# Mutations in an antibody Fv modelled against a Roseobacter stress tolerance protein

A lone arginine stood out among the aspartates and glutamates at the binding site of the target, a NirD/YgiW/YdeI family stress tolerance protein from an unclassified Roseobacter. All structures and binding effects described here came from computation, not measurement.

Target sequence: MKNGLWITCLLLAAPSTVFAGQTISAVEADSWVTVSGIVHQITDEDTFVLKDHTGQIPVYIGPNRMPVQQGMPVTVHGVVDDDFPREIYAKRIDGENGQSHTLDHQYD

Starting Fv: VH: EVQLVESGGGLVKPGGSLRLSCAASGFTLSSYVSNWVRQAPGKGLEWVGRIYPKSSGSPTDYAAPVKGRFTISRDDSKNTLYLQMNSLKSEDTAVYYCTTRINLRRKGVYKDYWGQGTLVTVSS VL: QSVLTQPPSVSGAPGQRVTISCTGSSSNNLGNNNVYWYQQLPGTAPKLIIYGNDKRASGVPDRFSASKSGPSASLAITGLQAEDEADYYCQSIDIGENPEDVFGTGTKVTVL

Structure prediction before any mutation:
């Protein structure tokens, strides 16, 4: 009688389907994600915080030149790491006016 | 063993040119961000510029005092970083260091490698 | 241009604690950017001791620590030893429109 039903608190998996992407609160570890939001803060040469209406998540760009500025609306494509706190390891960042930045870096 | 070795420093007259080299061993230079940093005799550290990885198209950034006069490049086949210095001024007199940061975030590796520096003297 | 201001010198007896401040300007808001700390022993290249505001680089003794609060960062050395006599620089990045690295003015630590 392992009512694994208590695992049903995983109702957090109720995804939101907006604009072909996920909300920040719905991202899952080790998954490819597409998340839109605003650049809330640039915290280091290689990291910024993406914010949407559900939360915030750090976005790591590796050794690439920072392609965004604070306040910029962006869509981030990448892989969420399996460690805490969660980060998106970005592979592409789409900006306004059809701008796209490919971050062709092999993350460890 | 990771190593960075600068060379090419020397005495040069104002208005002259000089090219510094930074030979890297023990890692692939083109996979990481590399910087030039200088230190005038008896003074503090001053950032000169950087070059980004080959996978990013190797863009460069420069400090305002050197923009338009200095050019950073990398020869991937020789694993060597260069600083081409043109229109040299007396205020460019300094020890020039190359430095590379290796950050393997998921492995928790964070290392900063520096050469021993090469002296450039700009004097008539 | 951006300036990171440090005291020119600090001193302490062996075993004491010294601290080094690093204060940003209005154009370089340290509250938004991570701070790095470098040690430069006489006649040598700089060595990274702190990254990410408060993380010690590999091989750095735990008597070195750092913090950042708002527009100010601080490096602390406890149990001061003769080998700690060196110049210390904070460093941050000015991310504006053109990302530039900015070093602090430098602090000489003297062990009495």
């Amino acid at each position: 009688m392992k009512n694994g039903l208590w695992i049903t608190c995983l109702l957090l998996a109720a995804p939101s389907t907006v604009f072909a992407g996920q909300t920040i609160s719905a991202v899952e570890a080790d998954s490819w994600v597409t998340v839109s939001g605003i650049v809330h803060q640039i915290t280091d040469e290689d990291t910024f915080v993406l914010k949407d209406h559900t939360g915030q998540i750090p976005v790591y760009i590796g050794p690439n030149r920072m392609p965004v500025q604070q306040g910029m609306p962006v869509t981030v494509h990448g892989v969420v790491d399996d460690d805490f706190p969660r980060e998106i390891y970005a592979k592409r960042i789409d900006g306004e006016n059809g701008q796209s930045h490919t971050l062709d870096h092999q993350y460890d | 063993e990771v190593q960075l070795v600068e060379s090419g420093g020397g005495l040069v007259k104002p208005g002259g040119s000089l090219r510094l080299s930074c030979a890297a061993s023990g890692f692939t230079l083109s996979s990481y961000v590399s910087n030039w940093v200088r230190q005038a005799p008896g003074k503090g550290l001053e950032w000169v510029g950087r070059i980004y990885p080959k996978s990013s198209g190797s863009p460069t950034d420069y400090a305002a005092p050197v923009k338009g006069r200095f050019t950073i490049s990398r020869d991937d086949s020789k694993n060597t970083l260069y600083l081409q210095m043109n229109s040299l001024k007396s205020e460019d007199t300094a020890v020039y260091y190359c430095t590379t940061r290796i950050n393997l975030r998921r492995k928790g590796v964070y290392k900063d490698y520096w050469g021993q520096g090469t002296l450039v003297t700009v004097s008539s | 241009q951006s300036v990171l201001t440090q005291p020119p010198s600090v001193s302490g007896a062996p075993g004491q604690r010294v601290t080094i401040s690093c204060t940003g300007s209005s154009s370089n808001n340290l509250g938004n950017n991570n701070v790095y700390w470098y040690q430069q022993l006489p006649g040598t290249a700089p060595k990274l001791i702190i990254y990410g505001n408060d993380k010690r680089a590999s091989g750095v003794p735990d008597r070195f620590s750092a913090s950042k609060s708002g527009p100010s960062a601080s490096l602390a050395i406890t149990g001061l030893q003769a080998e700690d006599e060196a110049d210390y620089y904070c460093q941050s990045i000015d991310i504006g429109e053109n990302p530039e690295d900015v070093f602090g003015t430098g602090t000489k630590v003297t062990v009495l």

Binder residues are marked HC (heavy chain) or LC (light chain), numbered sequentially along each chain; unmarked residues belong to the target. Each variant was made from, and compared with, the best design so far, called the parent.

## 1. HC positions 52, 55 and 105

The first variant had tryptophan in place of HC Tyr52, asparagine in place of HC Ser55 and lysine in place of HC Arg105. In CDR-H2, the tyrosine had rested against target Asn64 and Arg65, and the serine had hydrogen-bonded to the Asp104 backbone. The CDR-H3 arginine had contacted Tyr60 and Tyr89 and formed a salt bridge with Glu87.

The variant came out far behind in the prediction. No reliable binding mode emerged, so the loss could not be traced to one mutation.

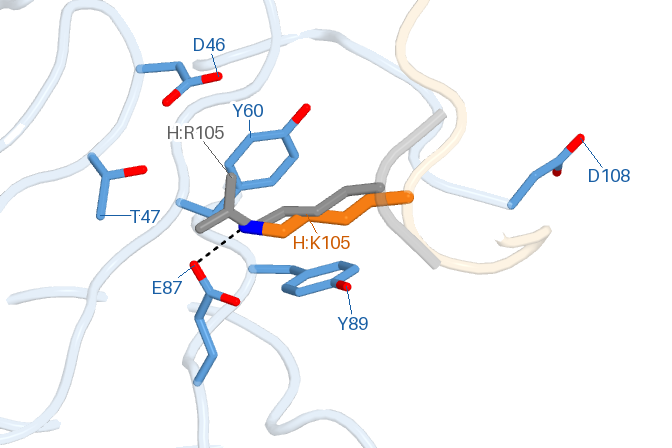
Lysine (orange) in place of HC Arg105 (gray), with target residues in blue, including Tyr60, Glu87 and Tyr89. These views use one predicted model apiece and draw its polar contacts as dashes; the text goes by what most predictions agree on, which may be fewer bonds.

## 2. HC position 105

Proline was put in place of HC Arg105, the partner of target Tyr60, Glu87 and Tyr89. The prediction placed this variant behind the parent.

Proline touched Tyr89 and Tyr107, and HC Arg106 gained contacts with Tyr107, but the Glu87 salt bridge and Tyr60 packing disappeared. A long, positive side chain probably suited this acidic and aromatic patch better than a short, uncharged ring.

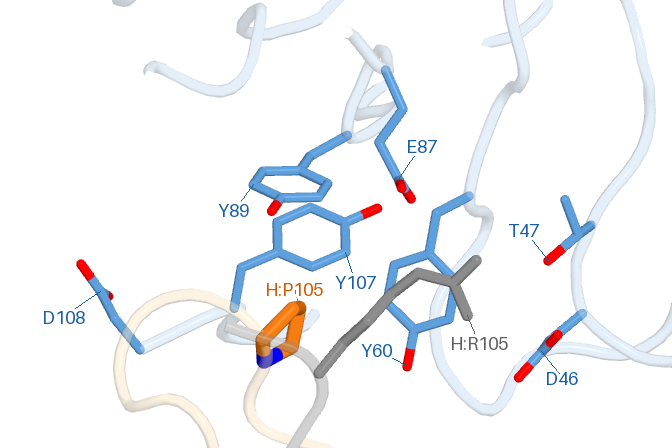
Proline in place of HC Arg105, with target Tyr60, Glu87, Tyr89 and Tyr107.

## 3. HC positions 52 and 103, LC position 99

This variant combined aspartate in place of HC Tyr52, serine in place of HC Asn103 and alanine in place of LC Pro99. The tyrosine had packed against target Asn64 and Arg65, whereas the asparagine had only grazed Asp46 and Tyr60, and the proline Arg65.

It fell far behind in the prediction and could not be placed with confidence. Losing the tyrosine ring, the only substantial contact among these residues, was a plausible but unisolated cause.

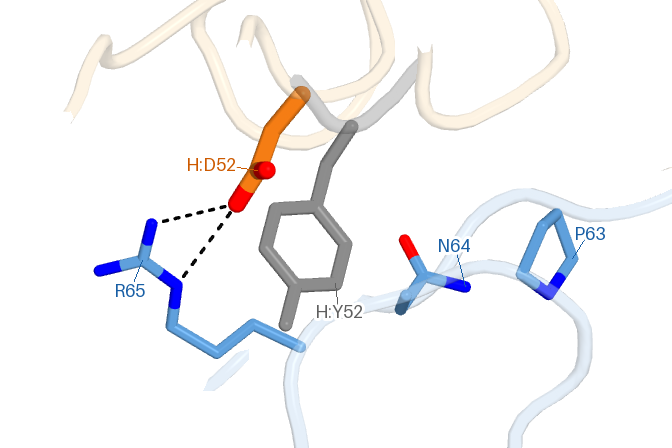
Aspartate in place of HC Tyr52, with target Pro63, Asn64 and Arg65.

## 4. LC position 99

Leucine was introduced in place of LC Pro99, a CDR-L3 residue that had only brushed target Arg65. In the prediction, the variant came out far ahead and became the parent.

Leucine packed against Glu45 and Met66, and LC Ile93 gained contact with Ile42. The longer side chain probably covered surface that proline could not reach, and removing the ring may also have let the loop settle.

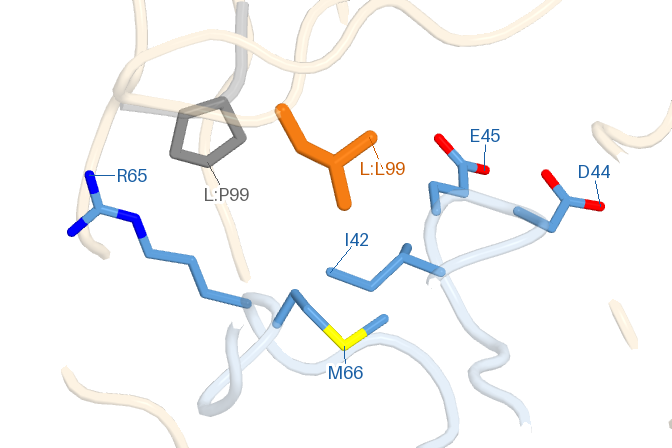
Leucine in place of LC Pro99, with target Ile42, Glu45, Arg65 and Met66.

## 5. HC positions 31, 52 and 56

Arginine went in place of HC Ser31, serine in place of HC Tyr52 and arginine in place of HC Ser56. The old residues had, respectively, skimmed target Pro63, lain against Asn64 and Arg65, and hydrogen-bonded to Asn64.

The prediction left this combination far behind, with no dependable model of the complex. Removing the aromatic ring or adding bulky positive groups near the Arg65 loop could each have contributed.

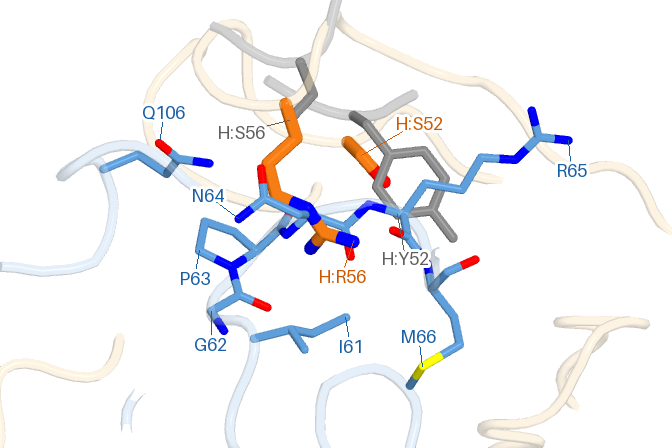
Arginine in place of HC Ser56 and serine in place of HC Tyr52, overlaid on the parent's pose beside target Pro63, Asn64 and Arg65.

## 6. HC position 52, LC positions 32 and 99

The mutations were arginine in place of HC Tyr52, phenylalanine in place of LC Asn32 and asparagine in place of LC Leu99. The tyrosine had contacted target Asn64 and Arg65, the asparagine had hydrogen-bonded to Gln41, and the leucine had leaned on Glu45 and Met66.

Far behind the parent in the prediction, the variant had no trustworthy pose. The new arginine may have repelled Arg65, although every mutation altered an existing contact.

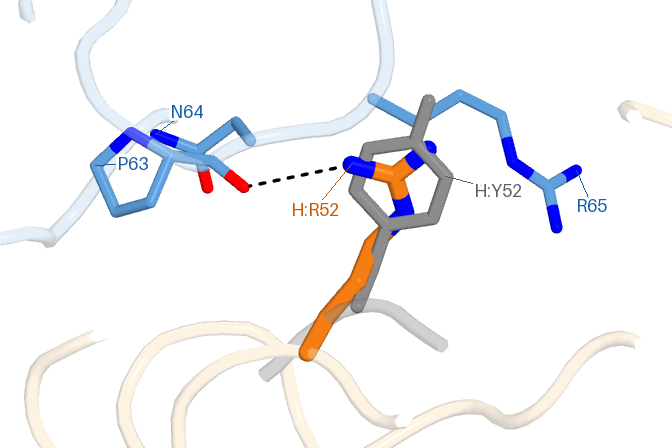
Arginine in place of HC Tyr52, with target Pro63, Asn64 and Arg65.

## 7. LC positions 33, 36 and 99

Here lysine stood in place of LC Asn33, serine in place of LC Tyr36 and arginine in place of LC Leu99. The asparagine had lightly touched target Ile42 and Thr43, the tyrosine had hydrogen-bonded to Asp44, and the leucine had packed against Glu45 and Met66.

The variant came out level in the prediction and was not kept. Lysine remained peripheral and serine made no lasting contact. Arginine lay against Arg65 despite their like charges and hydrogen-bonded to the Met66 backbone, while LC Asp101 no longer sat close to Glu45. Gains and losses may have cancelled.

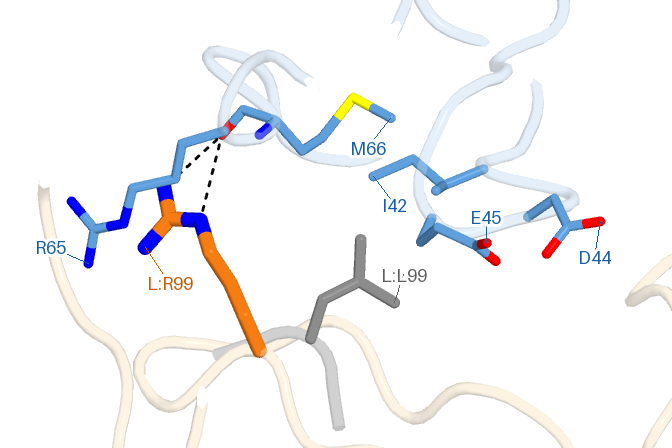
Arginine in place of LC Leu99, with target Glu45, Arg65 and Met66.

## 8. HC position 106, LC positions 33 and 55

This variant carried lysine in place of HC Arg106, tyrosine in place of LC Asn33 and glutamine in place of LC Lys55. In the parent, the arginine had rested on target Tyr89, the asparagine had grazed Ile42 and Thr43, and the lysine had made no steady contact.

It came out ahead in the prediction, and all three mutations were carried forward. HC Lys106 retained Tyr89, packed against Asp108 and bonded to it through its backbone. LC Tyr33 settled onto Ile42 and Thr43, while LC Gln55 stayed clear. LC Ile93 lost contact with Ile42, as did LC Leu99 with Met66. The added contacts may have outweighed these losses, but no mutation could be credited alone.

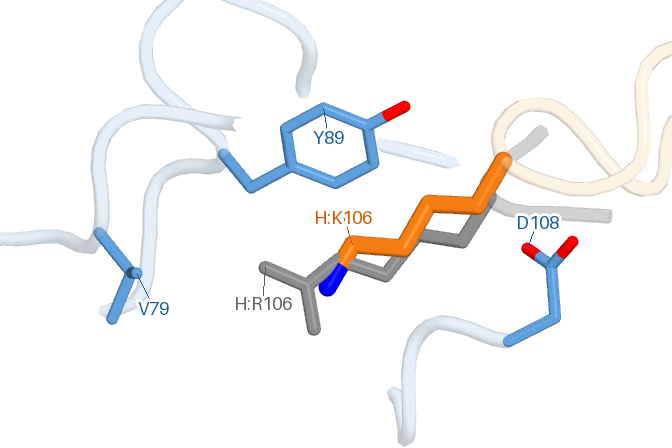
Lysine in place of HC Arg106, with target Val79, Tyr89 and Asp108.

## 9. HC position 107, LC positions 93 and 98

Glutamate was put in place of HC Lys107, phenylalanine in place of LC Ile93 and tyrosine in place of LC Asn98. The lysine backbone had bonded to target Asp108, the isoleucine had touched Asp44, and the asparagine had brushed Arg65.

The prediction showed little change, and the parent stayed. Phenylalanine covered Asp44 and Glu45, and tyrosine packed against and hydrogen-bonded to Arg65. CDR-H3 traded its Asp108 contacts for Tyr107, possibly because the new glutamate was repelled by the aspartate, which may have offset the light-chain additions.

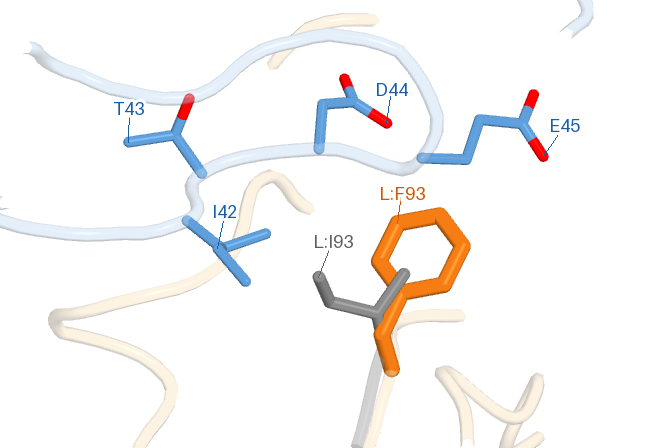
Phenylalanine in place of LC Ile93, with target Ile42, Thr43, Asp44 and Glu45.

## 10. HC positions 52 and 103, LC position 98

The variant had asparagine in place of HC Tyr52, isoleucine in place of HC Asn103 and aspartate in place of LC Asn98. These had, in order, packed against target Asn64 and Arg65, hydrogen-bonded to Asp46 and skimmed Arg65.

It finished far behind in the prediction. HC Asn52 bonded to the Pro63 backbone and touched Arg65 but lost Asn64. Isoleucine could not keep the Asp46 hydrogen bond, and aspartate scarcely reached Arg65. Every variant lacking HC Tyr52 had fared this poorly, suggesting that its ring fitted the loop particularly well, though it was never mutated alone.

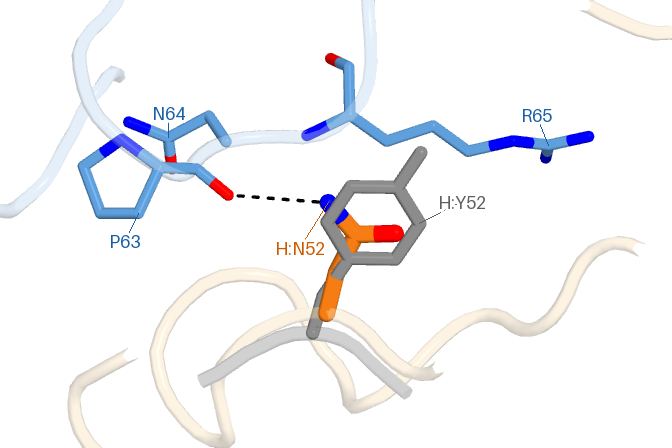
Asparagine in place of HC Tyr52, with target Pro63, Asn64 and Arg65.

## 11. HC positions 56, 105 and 107

Valine in place of HC Ser56 accompanied lysine in place of HC Arg105 and arginine in place of HC Lys107. The serine had hydrogen-bonded to target Asn64. In this parent, HC Arg105 had formed salt bridges with Asp46 and Glu87, bonded to Thr47 and contacted Tyr60 and Tyr89; its backbone and that of HC Lys107 had bonded to Asp108.

The prediction put the variant behind. Lysine kept Glu87 and the tyrosines but lost Asp46, Thr47 and Asp108, valine barely met Asn64, and the new arginine made no stable contact. Lysine probably could not bridge as many partners as arginine's broad guanidinium group, although the other mutations also removed bonds.

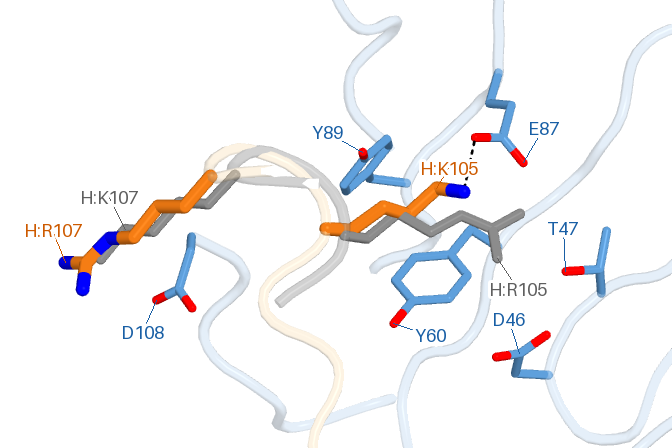
Lysine in place of HC Arg105 and arginine in place of HC Lys107, with target Asp46, Thr47, Glu87 and Asp108.

## 12. HC position 106, LC positions 33 and 98

Valine was introduced in place of both HC Lys106 and LC Tyr33, with serine in place of LC Asn98. The lysine had engaged target Tyr89 and Asp108, the tyrosine had covered Ile42 and Thr43, and the asparagine had grazed Arg65.

Neither ahead nor behind in the prediction, the variant was set aside. HC Val106 reproduced the lysine's packing and backbone bond, suggesting that charge was dispensable there. LC Val33 and LC Ser98 made only marginal contact. LC Ile93 reached Ile42 and Glu45, and LC Leu99 regained Met66, perhaps compensating for the missing ring.

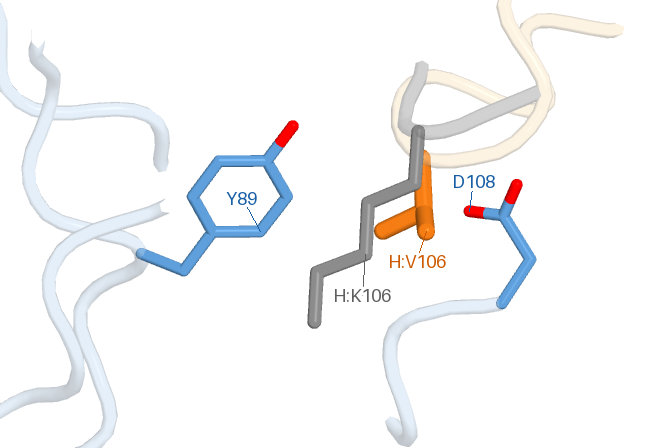
Valine in place of HC Lys106, with target Tyr89 and Asp108.

## 13. HC positions 56 and 101, LC position 36

The mutations were glutamine in place of HC Ser56, tyrosine in place of HC Arg101 and tryptophan in place of LC Tyr36. The serine had hydrogen-bonded to target Asn64, the arginine had formed a salt bridge with Glu45, and the tyrosine had bonded to Asp44.

This design dropped far behind in the prediction, and its placement was uncertain. Crowding by bulkier side chains or loss of polar contacts may have been responsible.

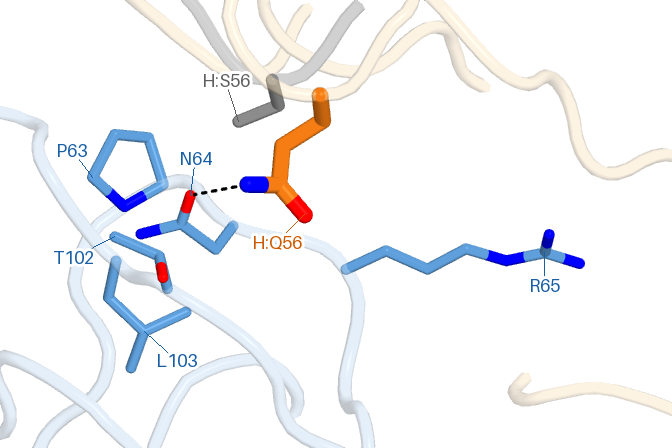
Glutamine in place of HC Ser56, with target Pro63, Asn64 and Arg65.

## 14. HC position 50

Lysine was put in place of HC Arg50, a CDR-H2 residue that had barely reached target Glu45. The variant drew level in the prediction and was not adopted.

Lysine formed a salt bridge with Glu45. The contacts did not explain the lack of benefit, though HC Arg101 already paired with that carboxylate in the parent.

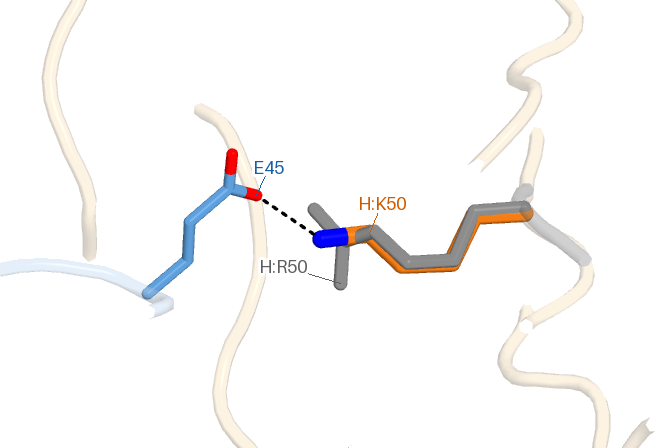
Lysine in place of HC Arg50, with target Glu45.

## 15. HC positions 53, 103 and 110

This variant had alanine in place of HC Pro53, tryptophan in place of HC Asn103 and leucine in place of HC Tyr110. The proline had packed against target Pro63, the asparagine had hydrogen-bonded to Asp46, and the tyrosine had lacked a steady contact.

The prediction rated it about even, leaving the parent in place. Alanine kept the Pro63 packing and added a backbone hydrogen bond, tryptophan preserved the Asp46 bond, and leucine made no lasting contact. HC Ser55 took over the Asn64 bond from HC Ser56, while HC Arg101 lost its salt bridge and HC Lys107 its Asp108 bond. These exchanges apparently balanced.

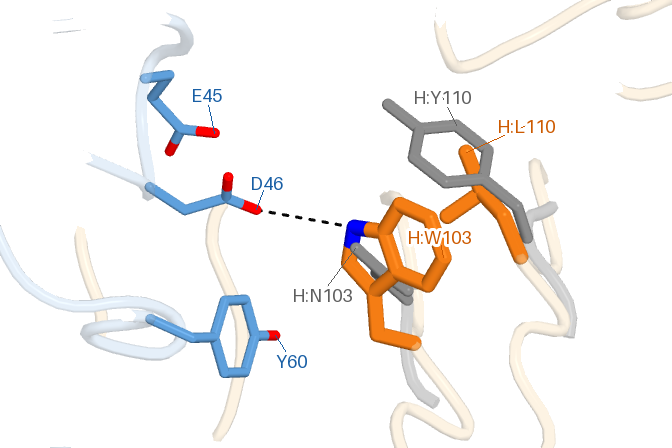
Tryptophan in place of HC Asn103 and leucine in place of HC Tyr110, with target Glu45, Asp46 and Tyr60.

## The final design and the target's preferences

Variant 8 was the best overall, far ahead of the start in the prediction and with a confidently modelled interface. It differed from the start by HC Lys106 and LC Tyr33, Gln55 and Leu99.

Final Fv: VH: EVQLVESGGGLVKPGGSLRLSCAASGFTLSSYVSNWVRQAPGKGLEWVGRIYPKSSGSPTDYAAPVKGRFTISRDDSKNTLYLQMNSLKSEDTAVYYCTTRINLRKKGVYKDYWGQGTLVTVSS VL: QSVLTQPPSVSGAPGQRVTISCTGSSSNNLGNYNVYWYQQLPGTAPKLIIYGNDQRASGVPDRFSASKSGPSASLAITGLQAEDEADYYCQSIDIGENLEDVFGTGTKVTVL

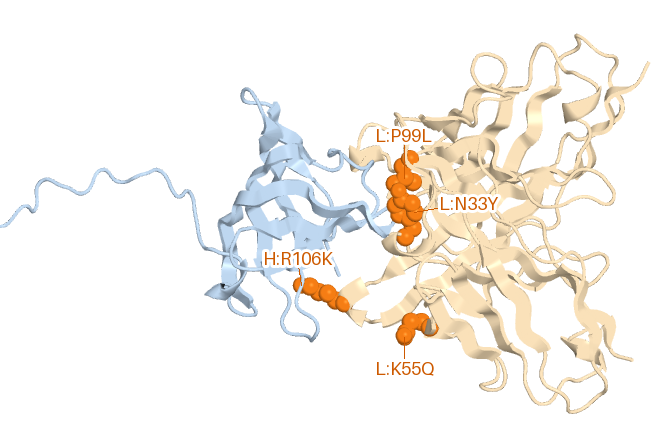
The final complex, with the target in pale blue, the binder in pale orange and side chains differing from the start as orange spheres.

The predictions favored arginine at HC 105, spanning target Asp46, Glu87 and the neighboring tyrosines, and leucine over proline at LC 99, against Glu45. On evidence from combined mutations, they also favored tyrosine at HC 52 against Asn64 and Arg65, a small polar residue at HC 56, and a hydrogen-bond donor at HC 103 for Asp46. LC Asn34 and LC Tyr36 held Asp44 in the final model, although one variant tolerated serine at LC 36. HC 106 seemed to need packing and a backbone bond more than charge, and LC 33 and LC 98 accepted varied side chains.

The predictions argued against replacing HC Tyr52 or HC Arg105, against enlarging HC Ser56, and against assuming that an extra salt bridge to Glu45 would strengthen binding.